This site on a Tox-PL-2 domain-containing protein from Cyanobacteriota posed a mixed chemical problem. A binder had to cover tyrosines and aliphatic side chains while accommodating an arginine, an aspartate and exposed backbone, all costly to bury without polar partners. The binder was an antibody Fv. All structures and outcomes here were computed, so even the plausible ones remain unmeasured predictions.

Target sequence: MIPISIEQIYKLKEIIAKYKNLECVECAQAIQDYLVSQRISGKRLKLYTGSGIGRDSYIYDESVSGDAISINGRHQGIMIIIDGVEMIFDNHHPDGVTRNQWLANLLFYNKLYNGQQFQITEEAF

Starting design: VH: QVQLVQSGAEVKKPGASVKVSCKASGYTFTSYQINWVRQAPGQGLEWMGEIYALNGYTYYDEKFQGRVTMTRDTSISTAYMELSRLRSDDTAVYYCARTLGRLDPSLAYWGQGTTVTVSS VL: DIQMTQSPSFLSASVGDRVTITCRASQSVNNLLAWYQQKPEKAPKRLIYKASTLASGVPSRFSGSGSGTEFTLTISSLQPEDFATYYCQQYYRNSLTFGQGTKLEIK

A model of the two together, with the target as the first chain:
């Protein structure tokens, strides 16, 4: 496992800047492709509210503007370990955010009102 | 100030379609859902469905699935409801309404209503 | 779908009376219930949301209580302008469901 350098983190920021809201899959793929090319290990995190329809199809991120960041109940980010900390990068977090803060900031209807949590799938690379 | 202004009254024959507009102002149109609710003469309120203005994603009540189409035009902050294959029991006042919050779907702001009369 | 049943369907009362309207859900809706007032020829107006939270600009004589399957709207001292039809609505599920309404008439 090769630790990520400051220069490589800066490159992630440039890659992520090319992606807009609702482009989480494309952004995650671009981050993963870069990290693989640099021989840096990580995980692709896939979040699902449990429904791709109705109010649970909308995911909001409290740390960004008020628009939904997902409309199909699904969102993705790339996790890498930086100085022993699980850091998440997605199309809204070019500087990264801790895993715990990322999950805490992501809201959907049944999480807020009925205590439901994301279903999380992790895929190592 | 949040405002929803609807199009004028319509008279239609059975089998036709009607398209009602709802022009929004006083808030960021793309950030909220617009709901459609109808009320037949002397009857209660009936929820028809919702549209999320950001991307046009819709969720319809089962009763209207296959006959209702909800759309929006973000360039003019306007939502639309089209009901096809009209029957006489579709005669009603049709309301658009905006949710209180992005994650709170109680209906805080209402349009003035559009009367649709279906008669032969 | 969650069915919402209001009682009574009609209510006649005098100015100054305390009025209570009940709404029953066919299954739990937690506290995700709103109350609306509708006057003739007008759009509904939201009075209460989250079962008991008073909407902005609504007089304090209106209050809501309940959770789960049983809810009440109370008008503590009925005023002439409270003549209207009242609807409960659940928003616990994706399809919103209204009660059938309670028409309040002033004696």
């Amino acid at each position: 496992m090769i630790p990520i350098s400051i220069e490589q983190i800066y490159k992630l920021k440039e890659i992520i800047a090319k992606y807009k809201n609702l482009e989480c899959v494309e952004c995650a793929q671009a981050i993963q492709d870069y990290l693989v090319s640099q021989r840096i290990s990580g995980k692709r995190l896939k979040l699902y509210t449990g429904s791709g329809i109705g109010r649970d199809s909308y995911i909001y991120d409290e740390s960004v503007s008020g628009d939904a960041i997902s409309i199909n109940g699904r969102h993705q980010g790339i996790m890498i370990i930086i100085d022993g900390v699980e850091m998440i990068f997605d199309n809204h977090h070019p500087d990264g955010v801790t895993r715990n803060q990322w999950l805490a900031n992501l809201l959907f209807y049944n999480k807020l009102y009925n205590g439901q949590q994301f279903q999380i799938t992790e895929e190592a690379f | 100030q949040v405002q929803l202004v609807q199009s004028g009254a319509e008279v239609k024959k059975p089998g036709a379609s009607v398209k009602v507009s709802c022009k929004a102002s006083g808030y960021t149109f793309t950030s909220y859902q617009i709901n459609w609710v109808r009320q037949a003469p002397g009857q209660g309120l009936e929820w028809m469905g919702e549209i999320y203005a950001l991307n046009g994603y819709t969720y319809y009540d089962e009763k209207f699935q296959g006959r209702v189409t909800m759309t929006r035009d973000t360039s003019i902050s306007t939502a639309y409801m089209e009901l096809s294959r009209l029957r006489s029991d579709d005669t009603a006042v049709y309301y658009c309404a905006r949710t209180l919050g992005r994650l709170d779907p109680s209906l805080a702001y209402w349009g003035q209503g559009t009367t649709v009369t279906v008669s032969s | 779908d969650i069915q919402m049943t209001q009682s009574p369907s009609f209510l006649s009362a005098s100015v100054g009376d305390r009025v209570t309207i009940t709404c029953r859900a066919s299954q739990s809706v937690n506290n995700l219930l709103a109350w609306y007032q509708q006057k003739p020829e007008k759009a509904p107006k939201r009075l209460i949301y989250k079962a008991s939270t008073l909407a902005s600009g609504v007089p304090s004589r209106f209050s809501g209580s309940g959770s789960g399957t049983e809810f009440t709207l109370t008008i503590s001292s009925l005023q002439p302008e409270d003549f209207a039809t009242y609807y409960c609505q659940q928003y616990y599920r994706n399809s919103l469901t209204f009660g059938q309404g309670t028409k309040l008439e002033i004696k």

Numbering is sequential along each chain, and antibody residues are labelled heavy or light. In the starting model, heavy Leu103 lay against target Tyr60, Leu107, Phe108 and Leu112, while heavy CDR2 covered target Tyr58 and Ile71. Heavy CDR1 met target Asp67, and both chains approached target Arg55.

## Step 1: Heavy 52

When heavy tyrosine 52 was changed to methionine, binding was predicted to strengthen, and this variant became the incumbent. The tyrosine had touched target Tyr58, Ala68 and Ile71 and hydrogen-bonded to the Ala68 backbone. Methionine kept only the Tyr58 contact, but heavy Ser31 gained a hydrogen bond to the target Asp67 backbone. The flexible side chain may have let the neighbouring loop settle closer.

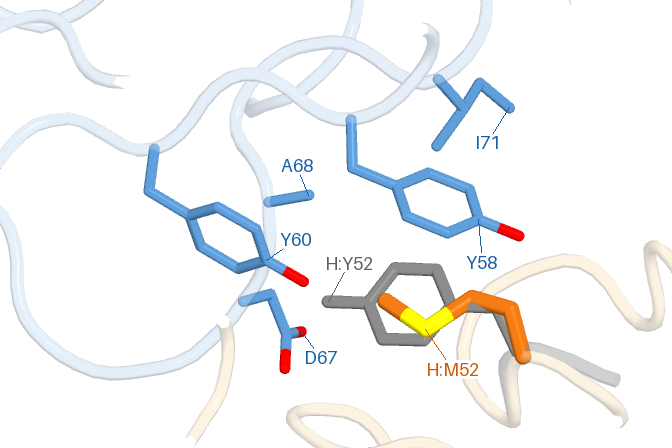
Heavy tyrosine 52 (old, gray) to methionine (new, orange), with target Tyr58, Asp67, Ala68 and Ile71 in blue. Only one of the repeated predictions is pictured each time, with dashes for its possible hydrogen bonds; a bond that most other predictions lack is treated as absent in the text.

## Step 2: Light 91 and 96

In models of the complex, light tyrosine 91 to phenylalanine with light leucine 96 to arginine bound far less favorably than the incumbent. Light Tyr91 had hydrogen-bonded to target Tyr109 through its backbone, and light Leu96 had grazed target Arg55. No reliable pose emerged. Repulsion between arginines was a plausible cause, but neither edit was tested alone.

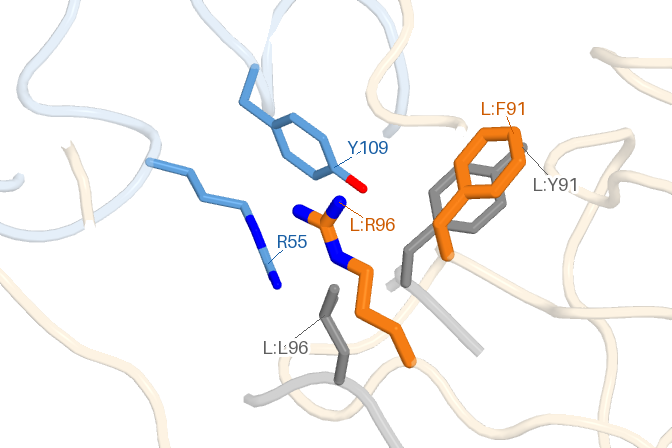
Light tyrosine 91 to phenylalanine and leucine 96 to arginine, with target Arg55 and Tyr109.

## Step 3: Heavy 30 and light 93

The prediction for heavy threonine 30 to leucine with light arginine 93 to alanine was a large loss, and the complex became uncertain. The threonine had hydrogen-bonded to target Asp67, which a leucine side chain cannot do. Light Arg93 had bonded to target Arg55 through backbone, which alanine retains. That made the heavy edit the likelier cause, without isolating it.

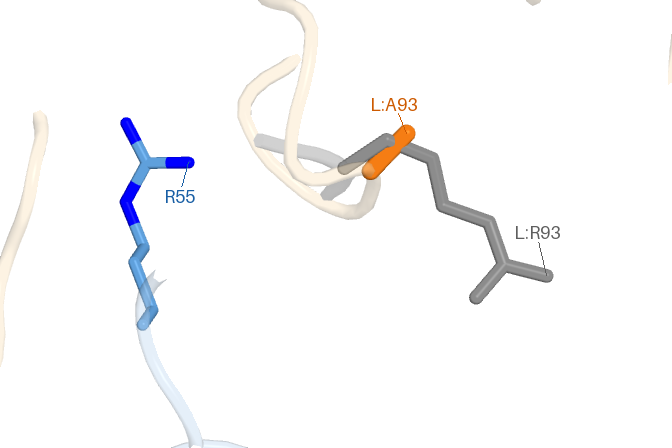
Light arginine 93 to alanine, with target Arg55.

## Step 4: Light 94

Light asparagine 94 to glutamate had a strongly unfavorable computed effect on binding. The asparagine had hydrogen-bonded to target Arg55 through both backbone and side chain, and the variant could not be placed with confidence. Glutamate lacks the amide's hydrogen-bond donor, which may have mattered in this incumbent.

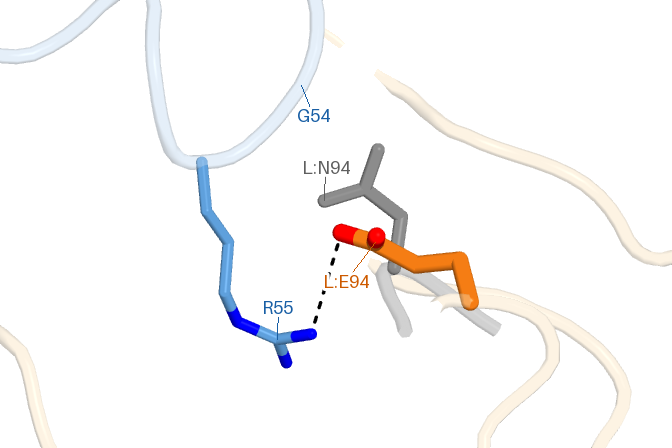
Light asparagine 94 to glutamate, with target Gly54 and Arg55.

## Step 5: Light 30

With light asparagine 30 changed to glycine, modelled binding was weaker than in the incumbent. The asparagine had hydrogen-bonded to target Asn114, whereas glycine made no lasting contact. Losing that polar pairing probably explained the decline.

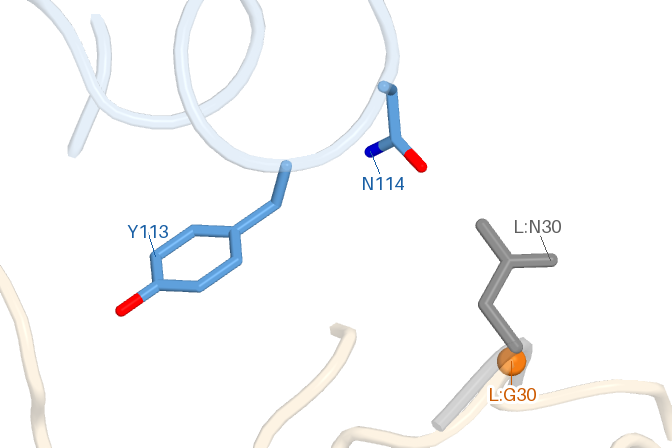
Light asparagine 30 to glycine, with target Tyr113 and Asn114.

## Step 6: Heavy 102

When heavy arginine 102 became leucine, binding was expected to weaken sharply. The arginine had rested on target Tyr60 and hydrogen-bonded to the target Gly66 backbone. The variant had no dependable pose, perhaps because leucine offered neither the reach nor the donor groups for that bond.

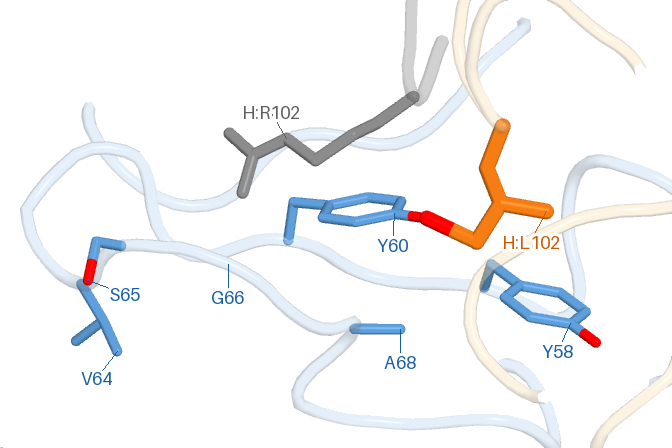
Heavy arginine 102 to leucine, with target Tyr60, Val64 and Gly66.

## Step 7: Heavy 57 and 103

As modelled, heavy tyrosine 57 to leucine with heavy leucine 103 to phenylalanine bound far less favorably, leaving the pose unresolved. Heavy Tyr57 had only skimmed target Ile53, Gly54 and Tyr58. Heavy Leu103 had occupied the hydrophobic patch around target Phe108, its backbone bonded to target Tyr113. A ring may have crowded that patch, though either edit could have been responsible.

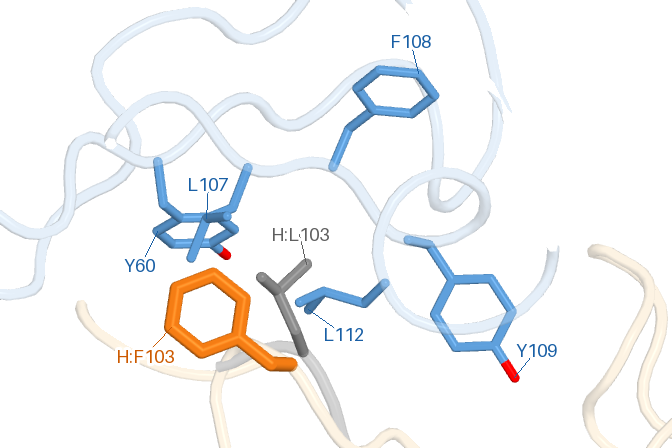
Heavy leucine 103 to phenylalanine, with target Tyr60, Leu107, Phe108 and Leu112.

## Step 8: Light 92

The prediction for light tyrosine 92 to leucine was a large loss, with no trustworthy complex. The tyrosine had merely brushed target Tyr109 and Asn114, so its contacts did not explain the size of the effect.

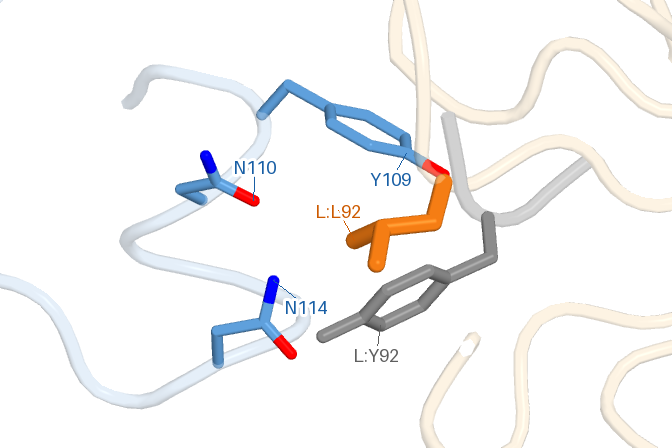
Light tyrosine 92 to leucine, with target Tyr109, Asn110 and Asn114.

## Step 9: Heavy 33 and 55

Heavy glutamine 33 to alanine with heavy asparagine 55 to serine was computed to be strongly unfavorable. The glutamine had lightly touched target Tyr58 and Tyr60, and the asparagine had leaned on target Ile71. Shortening both may have left this region underfilled, but no reliable pose was available to check.

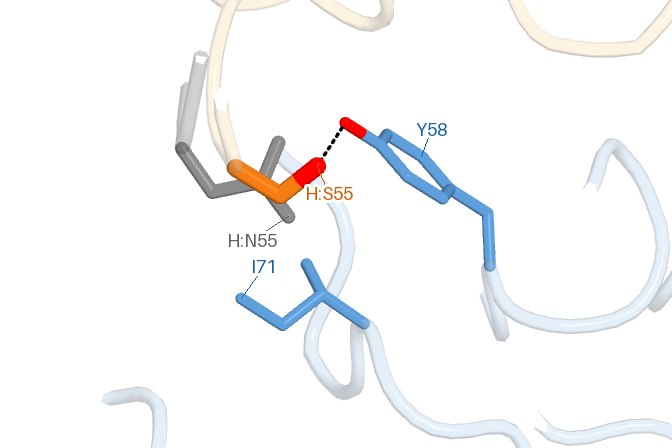
Heavy asparagine 55 to serine, with target Tyr58 and Ile71.

## Step 10: Heavy 104 and light 94

With heavy aspartate 104 to serine and light asparagine 94 to valine, predicted binding was far weaker and the placement uncertain. The aspartate had made marginal contact with target Tyr113. Valine could not reproduce the asparagine's side-chain bond to the target Arg55 backbone, a possible cause that this pair did not isolate.

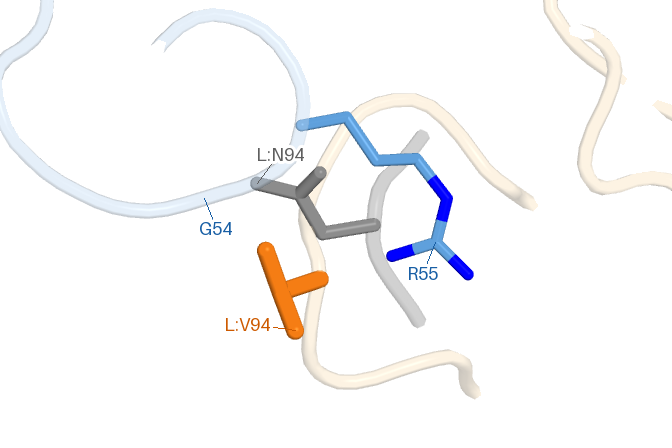
Light asparagine 94 to valine, with target Gly54 and Arg55.

## Step 11: Heavy 55

When heavy asparagine 55 became glutamine, binding was predicted to weaken. Glutamine kept the contact with target Ile71 and added a hydrogen bond to target Tyr58, while light Leu96 settled against target Arg55. These gains did not explain the decline, although ordering a longer side chain may have carried a cost.

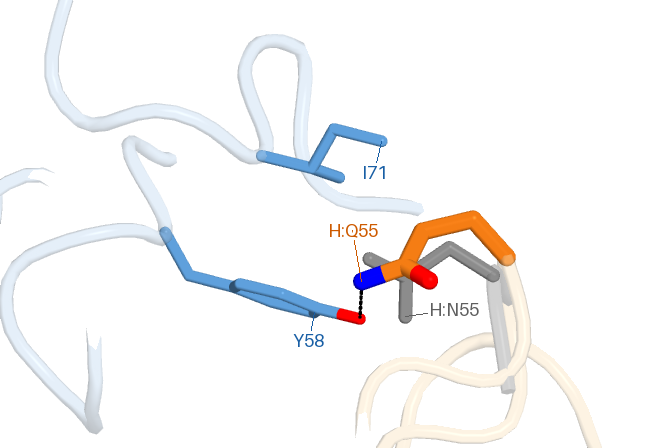
Heavy asparagine 55 to glutamine, with target Tyr58 and Ile71.

## Step 12: Light 93

In the modelled complex, the light arginine 93 to serine variant bound about as favorably as the incumbent, which was retained. Serine preserved the backbone hydrogen bond to target Arg55, suggesting that the long side chain was dispensable. Heavy Glu50 lost its salt bridge to that target arginine without evident net cost.

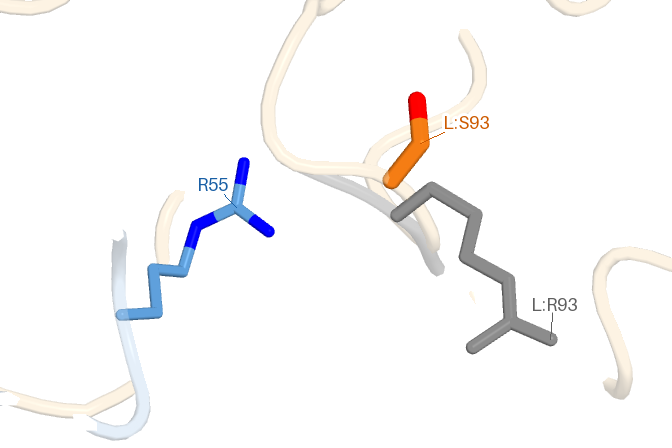
Light arginine 93 to serine, with target Arg55.

## Step 13: Heavy 55 and 105

For heavy asparagine 55 to valine with heavy proline 105 to arginine, the prediction was a large loss. The asparagine had contacted target Ile71, and the proline had lain against target Arg55 and Tyr109. No convincing pose remained. Added positive charge or a looser loop could have contributed, as could the valine.

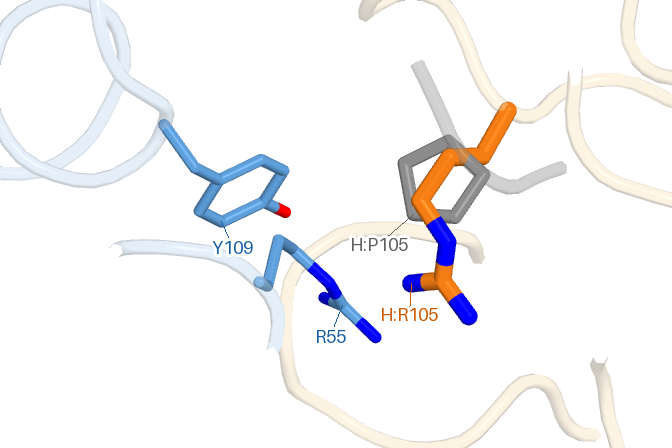
Heavy proline 105 to arginine, with target Arg55 and Tyr109.

## Step 14: Heavy 31

Heavy serine 31 to arginine had an unfavorable computed effect. Serine had formed a web of hydrogen bonds with target Gly66 and Asp67. Arginine touched both and made a salt bridge to the aspartate, but that web disappeared. A small hydroxyl apparently suited this loop better than a bulky opposite charge.

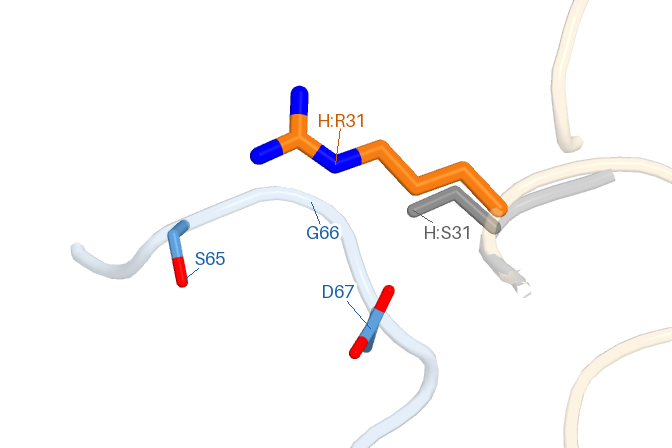
Heavy serine 31 to arginine, with target Ser65, Gly66 and Asp67.

## Step 15: Light 30 and 92

With light asparagine 30 to serine and light tyrosine 92 to phenylalanine, modelled binding was weaker. Phenylalanine kept the faint contacts with target Tyr109 and Asn114, while serine lost the hydrogen bond to the latter. The resemblance to step 5 implicated light position 30 without clearing the other edit.

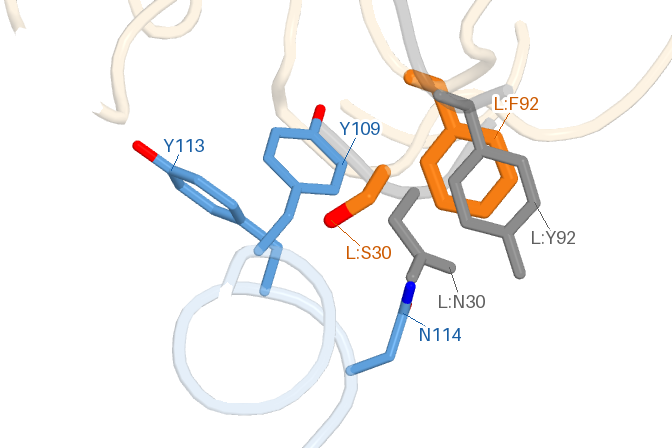
Light asparagine 30 to serine and tyrosine 92 to phenylalanine, with target Tyr109, Tyr113 and Asn114.

## Step 16: Heavy 55 and light 94

When heavy asparagine 55 to aspartate and light asparagine 94 to glutamate were applied together, binding was predicted to strengthen greatly. Both joined heavy Met52 in the new incumbent. The aspartate kept the contact with target Ile71 and added packing and a hydrogen bond to target Tyr58. The glutamate traded hydrogen bonds with target Arg55 for a salt bridge.

Target Arg55 also gained a bond to the light Tyr91 backbone and lost its contacts with heavy Glu50, heavy Pro105 and light Arg93. Heavy Tyr57 closed on target Gly54, and heavy Arg102 bonded to the target Val64 backbone. Since the glutamate alone had fared badly in step 4, the aspartate may have enabled an arrangement that suited it. The aspartate was never tested alone.

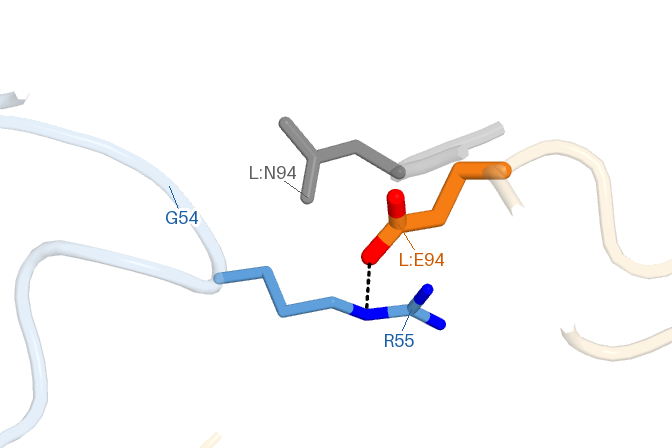
Light asparagine 94 to glutamate, with target Gly54 and Arg55.

## Step 17: Heavy 52

In models of the complex, the heavy methionine 52 to tyrosine variant bound more favorably and became the incumbent. Both side chains rested against target Tyr58, so the contacts did not explain the gain. This reversal of step 1 suggested that the preference depended on the surrounding residues.

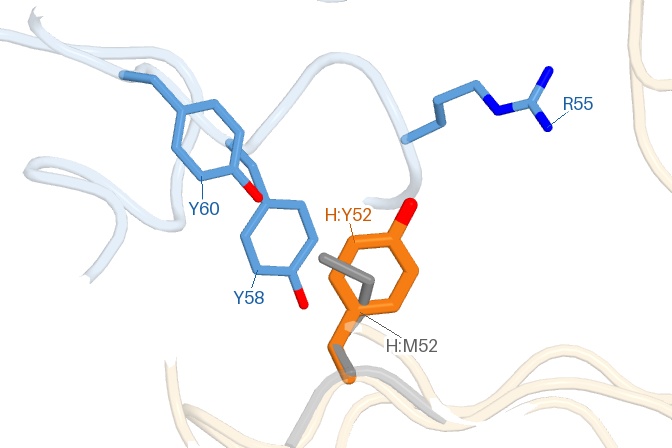
Heavy methionine 52 to tyrosine, with target Arg55, Tyr58 and Tyr60.

## What the predictions favored

The step 17 design was the best overall, with a confidently modelled interface and far better predicted binding than the start. It differed from the start only by heavy Asp55 and light Glu94.

Final design: VH: QVQLVQSGAEVKKPGASVKVSCKASGYTFTSYQINWVRQAPGQGLEWMGEIYALDGYTYYDEKFQGRVTMTRDTSISTAYMELSRLRSDDTAVYYCARTLGRLDPSLAYWGQGTTVTVSS VL: DIQMTQSPSFLSASVGDRVTITCRASQSVNNLLAWYQQKPEKAPKRLIYKASTLASGVPSRFSGSGSGTEFTLTISSLQPEDFATYYCQQYYRESLTFGQGTKLEIK

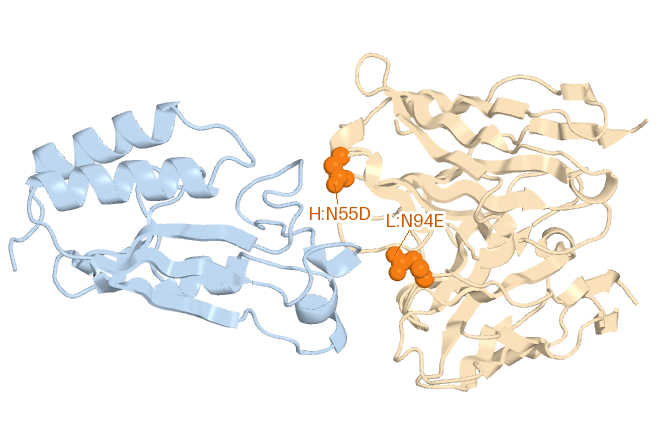
The final complex, with the target pale blue, the binder pale orange and side chains that differ from the start as orange spheres.

The predictions favored an aliphatic anchor, heavy Leu103, against target Tyr60, Leu107, Phe108, Tyr109 and Leu112, with heavy Pro105 and light Leu32 also covering Tyr109. Around it they favored well-matched polar groups: small hydroxyls at heavy 30 and 31 for target Asp67, arginine at heavy 102 for the target backbone at Val64 and Gly66, and an amide at light 30 for target Asn114. Carboxylates at heavy 55 and light 94 were favored as a pair, facing target Tyr58 and Arg55 respectively, and with them tyrosine was preferred at heavy 52. Light 93 tolerated serine.

The predictions argued against light Glu94 alone, arginine at heavy 31, glutamine at heavy 55, glycine at light 30, and leucine at heavy 102 or light 92. On the weaker evidence of paired edits, they also discouraged a ring at heavy 103 and new positive charges beside target Arg55.